# Tuning a minibinder against a thioredoxin-like protein

The target is a thioredoxin-like protein from Bacillales.

Target sequence: MKPIRYMLLGFLAIIIFSGCSKSSKEFIEELKPQHSNYKLHLFYTDGSTPYNEMNEVQVFINSSPVFKDNITEMNGHDYSERLNKKLKKLGITTYPMYVLMNKDGVVYKSPYLSEMKSLIKQELKLN

Starting binder: MKKRYEVKLGDYTVDVELYKKDDNVMLFIFVDYDEMSKELRELIREFKRKVRKENPDLFAFTEIR

Folding the sequences together gives this model.
């Protein structure tokens, strides 16, 4: 009786640890910038490369040396079921979603590029 | 206007695409989520740095699938 209960609890604990806490912490650390003050992310759902959105982002960042010097990395993430729980922990529930990160975590998030541009201007101009 | 080619980064090969719209050129790097190791992530980051150093207005966008 007792050995069977302990084996089931141990098996269940292994599954839980394998699926949840390590992956989420590691995922968040991978989103943070390493060589610049900020990193910009786009999360989307349709498997189509966001050419128009990235064109607007590149034009915006190139419009000022302040933006160019502070935002040097950009990643896109195609939405999947395996990321759903991790994305919800970051408050990413609407797609597409733009996310600005610094070394401490999420600074801003917005589903609208125009809003993200304004937030970046506020973040970098007022500093 | 799109041109695709492969880039060797260490022991990895990644698909890369140059995309031009108007006077703006962009570089896209395609990686599967399951193939993204810590080593590959660092190699991509260094590649992006080198591209940016040689082409200051060119962002390399990494698309993780």
């Amino acid at each position: 009786m007792k050995p069977i209960r302990y084996m089931l609890l141990g098996f269940l604990a292994i599954i839980i640890f394998s699926g949840c806490s390590k992956s989420s912490k590691e995922f968040i650390e991978e989103l943070k910038p390493q060589h610049s003050n900020y990193k910009l992310h786009l999360f989307y759902t349709d498997g189509s490369t966001p050419y128009n959105e990235m064109n607007e982002v590149q034009v915006f960042i190139n419009s000022s040396p302040v933006f160019k010097d502070n935002i040097t990395e950009m990643n896109g993430h195609d939405y999947s079921e395996r990321l759903n729980k991790k994305l919800k922990k970051l408050g990413i529930t609407t797609y597409p979603m733009y996310v600005l990160m610094n070394k401490d975590g999420v600074v801003y998030k917005s589903p609208y590029l125009s809003e993200m541009k304004s937030l970046i201007k506020q973040e970098l101009k007022l500093n | 206007m799109k041109k695709r080619y492969e880039v060797k980064l260490g022991d990895y090969t990644v698909d890369v695409e140059l995309y031009k719209k108007d006077d703006n050129v962009m570089l896209f790097i395609f990686v599967d989520y399951d193939e993204m190791s810590k080593e590959l992530r660092e190699l991509i980051r260094e590649f992006k740095r080198k591209v940016r150093k040689e082409n200051p207005d060119l962002f390399a966008f990494t698309e993780i699938r």

All structures and binding changes here are computed predictions, not measurements.

## D57Q

Is there any binding benefit from D57Q?

Prediction: No benefit, no harm. This binder loop position gives up its salt bridge to target K68, keeps its backbone hydrogen bond to target N62 and adds a second bond there. The exchange may roughly balance, and the starting binder remains the template.

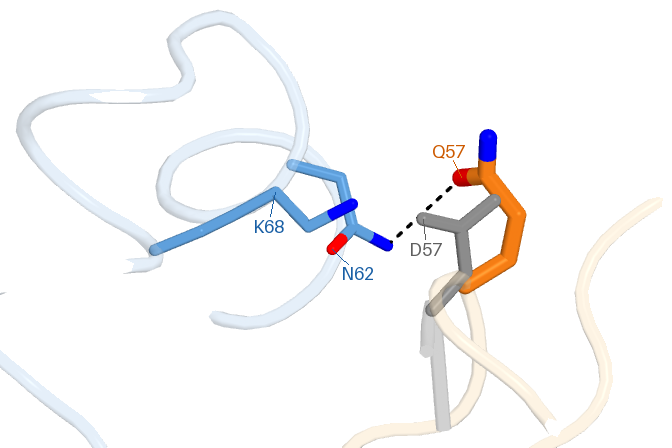
D57Q beside target N62 and K68, with the old side chain gray, the new one orange and target residues blue. Throughout, dashed lines are the polar contacts of just the one model drawn; the description keeps to bonds found in a majority of the models.

## R4P/D34H/R45K/K48R

Would swapping the template for R4P/D34H/R45K/K48R improve our hit?

Prediction: No, a large setback. On the binder's helix, K45 loses arginine's hydrogen bond to target Q34 and salt bridge to E73, while R48 preserves lysine's bonds. Proline at position 4 may also disturb the first strand, but no substitution can be singled out.

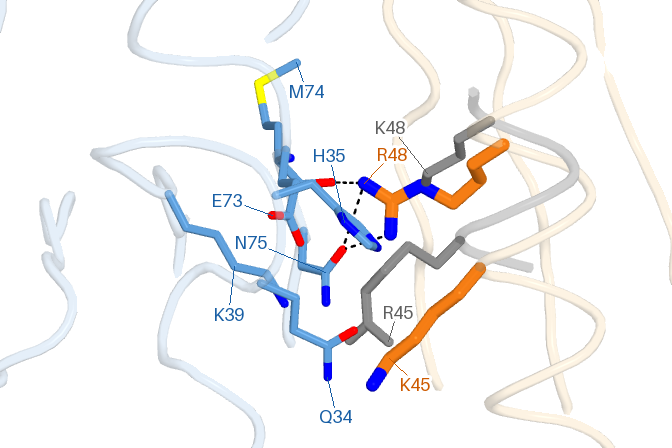
R45K and K48R near target Q34, E73, M74 and N75.

## E17V/R45M/L58P/E63M

Does E17V/R45M/L58P/E63M gain affinity?

Prediction: No, affinity is about unchanged. The binder sheds hydrogen bonds to target Y51, Q34, Y44 and T49, while M63 gains packing against target P50 and G76. The salt bridge from binder position 45 disappears here too, so it seems dispensable in this combination.

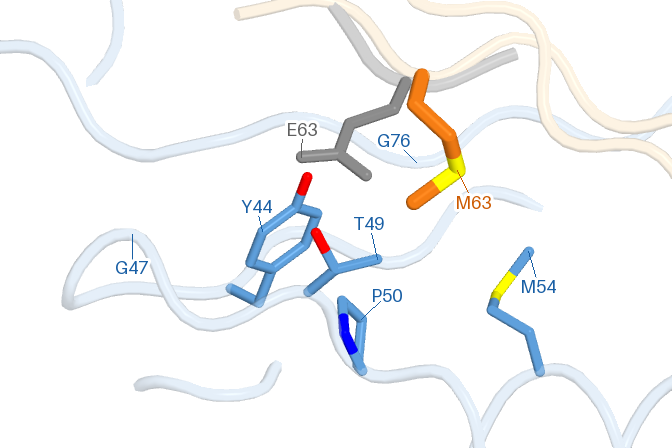
E63M among target Y44, T49, P50 and G76.

## V25I/E63N

In which direction does V25I/E63N push binding?

Prediction: Nowhere; it stays about level. Binder strand residue 25 bonds to target Q58 through its backbone, which isoleucine preserves. The shorter N63 loses the hydrogen bonds to target Y44 and T49, suggesting they contribute little.

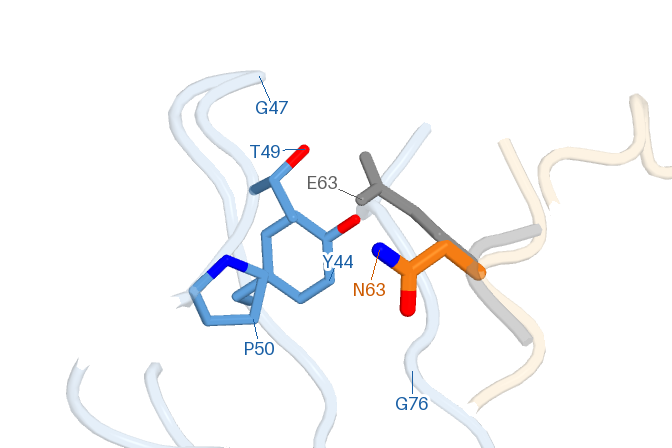
E63N near target Y44, T49, P50 and G76.

## R41K/L58R

Is R41K/L58R beneficial, detrimental or neutral?

Prediction: Detrimental. Binder helix residue 41 loses its salt bridge and packing with target E30, and loop residue R58 finds no stable partner. The binder shifts, breaking the bonds from its N24 and V25 to target Q58. Either substitution could be responsible.

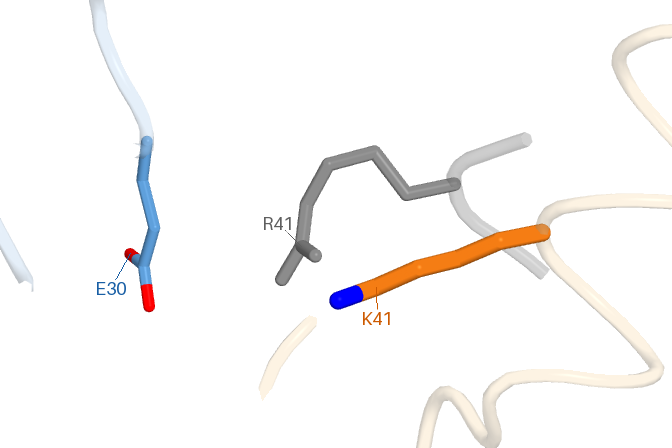
R41K beside target E30.

## K2Y/M26I/F30W/F61H

Does K2Y/M26I/F30W/F61H bring any binding benefit?

Prediction: None. It is a serious liability. Binder position 2 loses contact with target Y51, and I26 no longer reaches target M54. H61 hydrogen-bonds to target Q58 but loses phenylalanine's packing on P50, N75 and G76. Thinner packing and a polar ring between target M54 and M74 are plausible causes.

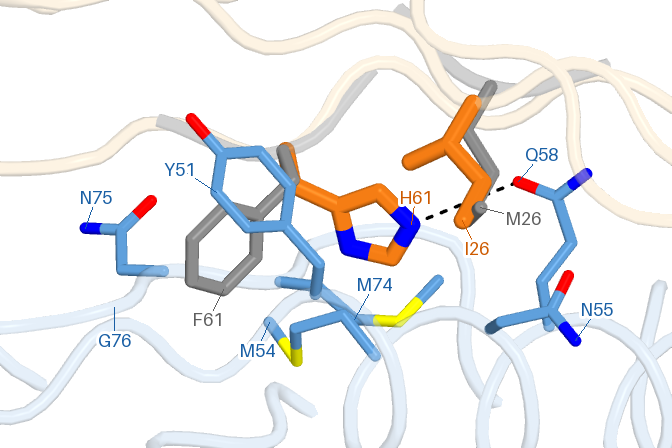
F61H and M26I near target M54, N55, Q58 and M74.

## M36Y

Would replacing the template with M36Y improve our hit?

Prediction: Yes, an improvement. The methionine in this binder loop has no lasting target contact, and tyrosine only grazes target N75, so the contacts do not explain the gain. This mutant becomes the template.

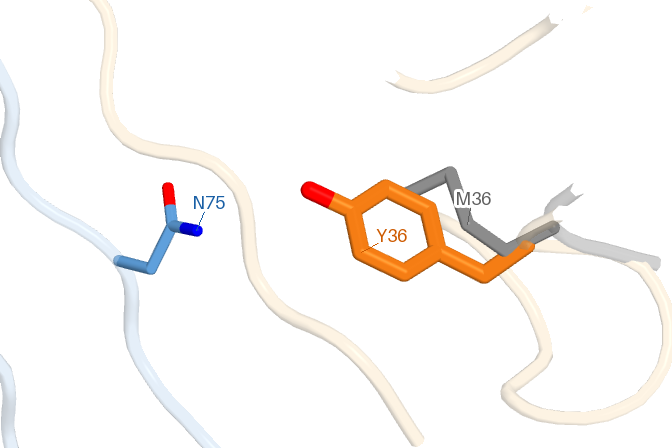
M36Y near target N75.

## D23N/F59L

Is D23N/F59L a gain-of-affinity pair?

Prediction: No, it reduces affinity. Binder position 23 stays out of contact. Loop residue L59 still lies against target Q58 and T72 but loses I61, which the larger phenylalanine reaches. Binder E63 also loses some contacts, leaving the cause uncertain.

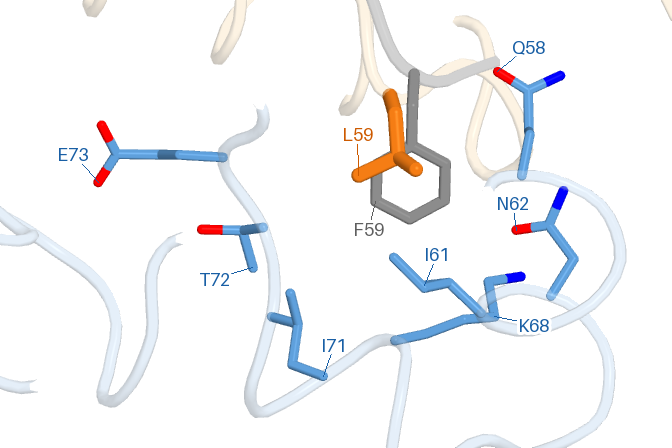
F59L near target Q58, I61 and T72.

## Y33E/F59L/A60P/F61I

Which way does Y33E/F59L/A60P/F61I move binding?

Prediction: Upward. Binder loop residue 33 trades packing on target R82 and L83 for a hydrogen bond to S80. Binder I61 keeps a hydrophobic side chain against target M54 and M74, while P60 may stiffen the loop before it. L59 now also reaches target E73 and M74, unlike in the previous mutant, so its value may depend on its neighbors. All four enter the template, with no individual credit.

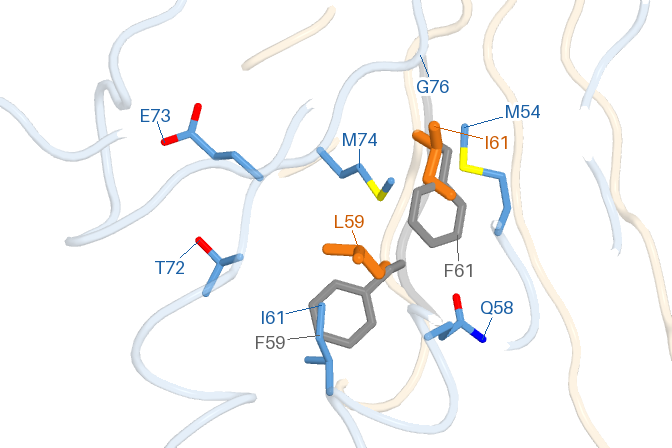
F59L and F61I against target M54, Q58, T72, E73 and M74.

## K21M/E63I

Which label fits K21M/E63I: beneficial, detrimental or neutral?

Prediction: Beneficial. Binder K21 rests only on target N55, whereas methionine also covers Y51 and N52. Binder I63 exchanges a hydrogen bond to target Y44 and contact with T49 for packing on P50 and G76. Nonpolar side chains on these strands probably suit the target's tyrosine and proline rings, and avoid the cost of stripping water from charges. Both join the template.

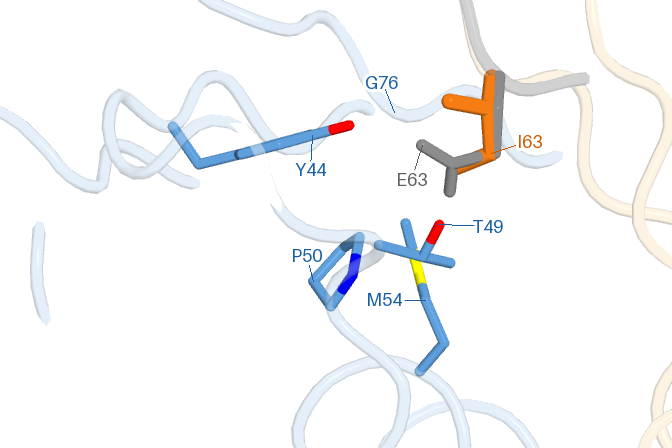
E63I near target Y44, T49, P50 and G76.

## K50E/R65H

Any binding benefit from K50E/R65H?

Prediction: No benefit, no harm. Binder helix position 50 has no persistent target contact with either charge, and terminal residue 65 only brushes target D78. A new salt bridge between binder D34 and target R82 brings no net gain.

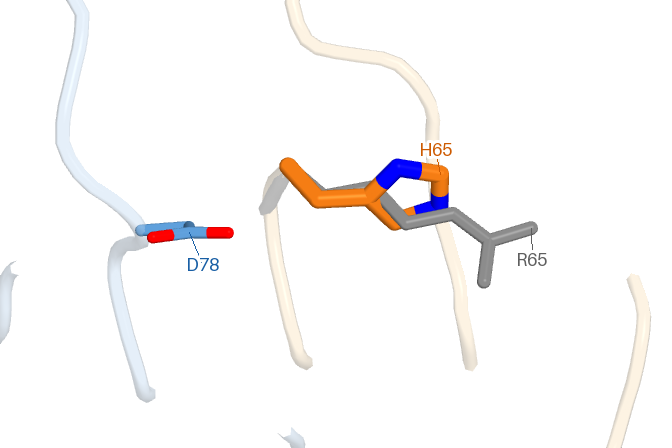
R65H beside target D78.

## E17L/E33L/Y36R/D57E

Would trading the template for E17L/E33L/Y36R/D57E improve our hit?

Prediction: No, it is a lateral change. Binder L17 keeps packing on target Y51 without the hydrogen bond, and L33 swaps the bond to target S80 for packing on R82. Binder E57 retains the salt bridge to target K68, while R36 stays peripheral. These sites appear tolerant.

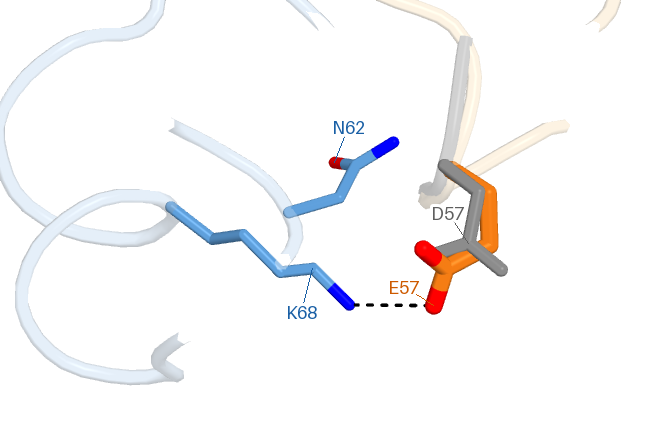
D57E beside target N62 and K68.

## R41G/D57N

Does R41G/D57N raise affinity?

Prediction: No, affinity holds about steady. Binder G41 all but leaves target E30, but binder Y36 and R45 pick up contacts with it, perhaps compensating. Binder N57 replaces the salt bridge to target K68 with a hydrogen bond. Neither R41 nor a charge at 57 looks essential.

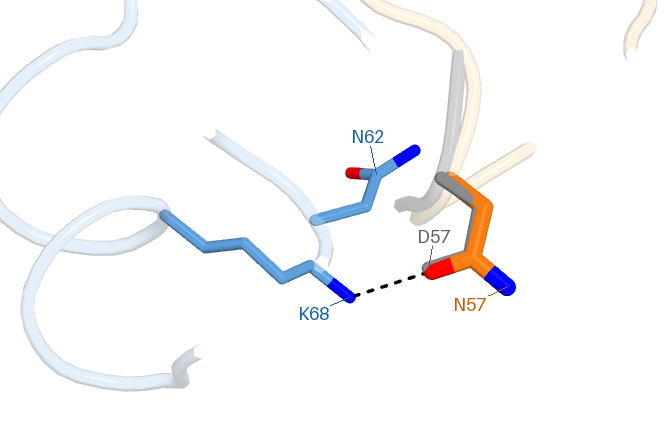
D57N beside target N62 and K68.

## E42W/R52Q/P56N/I61M

In which direction does E42W/R52Q/P56N/I61M push binding?

Prediction: Neither way. Binder M61 maintains the hydrophobic contact with target M54 and M74 and adds Q58, while Q52 loses arginine's bond to the backbone of target K68. Binder positions 42 and 56 contribute little contact before or after.

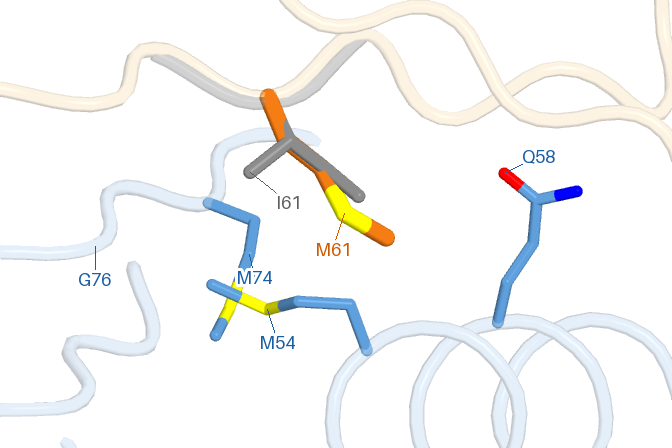
I61M among target M54, Q58, M74 and G76.

## V25S/L58N

Is V25S/L58N best called beneficial, detrimental or neutral?

Prediction: Strongly detrimental. The binder shifts, its residues 24 and 25 lose their hydrogen bonds to target Q58, and its M21 leaves target Y51 and N52. Binder V25 bonds through its backbone and L58 hardly meets the target, so their nonpolar side chains may instead support the binder's own shape. That would fit the tolerance of V25I and L58P, and the shift seen with R41K/L58R.

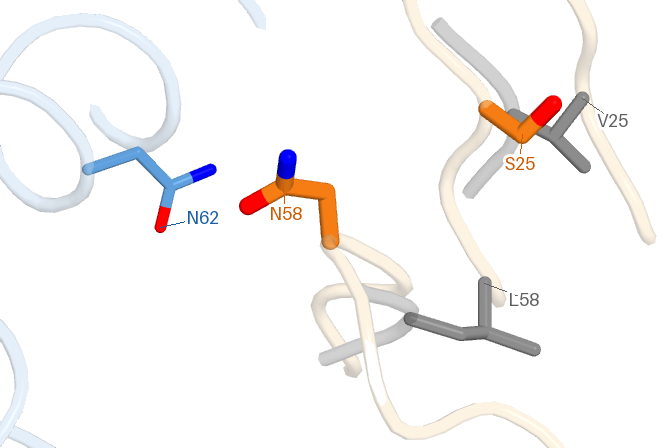
L58N and V25S with target N62, the old binder overlaid on the new pose.

## R4K/M21I

Does binding benefit from R4K/M21I?

Prediction: No benefit, no harm. Binder I21 loses target N52 but still packs against Y51 and N55, which seems sufficient. Binder K4 gives up only a glancing contact with target Y51.

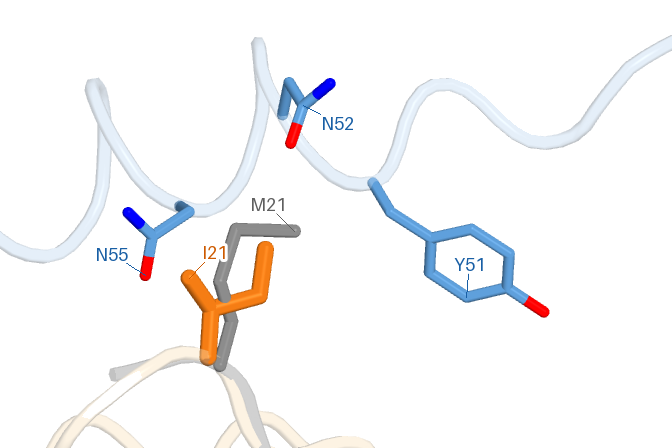
M21I against target Y51, N52 and N55.

## The resulting binder

The best design carries K21M/Y33E/M36Y/F59L/A60P/F61I/E63I. It is predicted to bind far better than the start, with a confidently modelled interface.

Final sequence: MKKRYEVKLGDYTVDVELYKMDDNVMLFIFVDEDEYSKELRELIREFKRKVRKENPDLLPITIIR

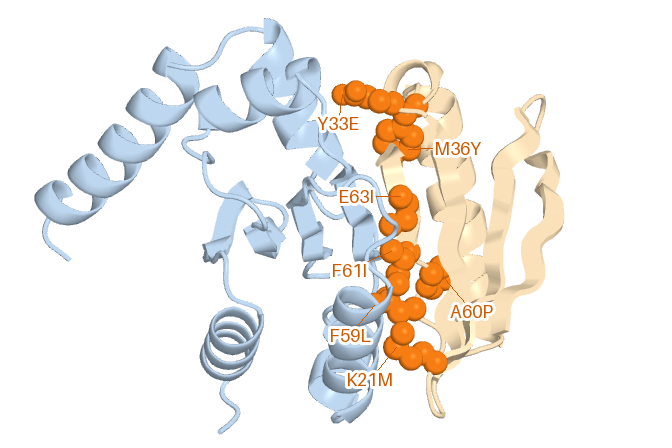
The final complex, with the target pale blue, the binder pale orange and side chains that differ from the start as orange spheres.

## What does this target want from a binder?

The predictions favor a strand whose backbone, at binder T62 and I64, pairs with target M74, G76 and D78, backed by hydrophobic packing. Binder 61 suits isoleucine or methionine against target M54 and M74, with L59 alongside and I63 on target P50 and G76. Binder Y19, M26, F28 and methionine or isoleucine at 21 cover the target helix around Y51, M54 and N55. Binder N24 and the backbone of V25 hold target Q58.

Charged contacts from binder 17, 41, 45 and 57 appear replaceable in some combinations. The predictions caution against polar residues at binder 25 and 58, histidine at 61 and proline at 4, although each appears only alongside other substitutions.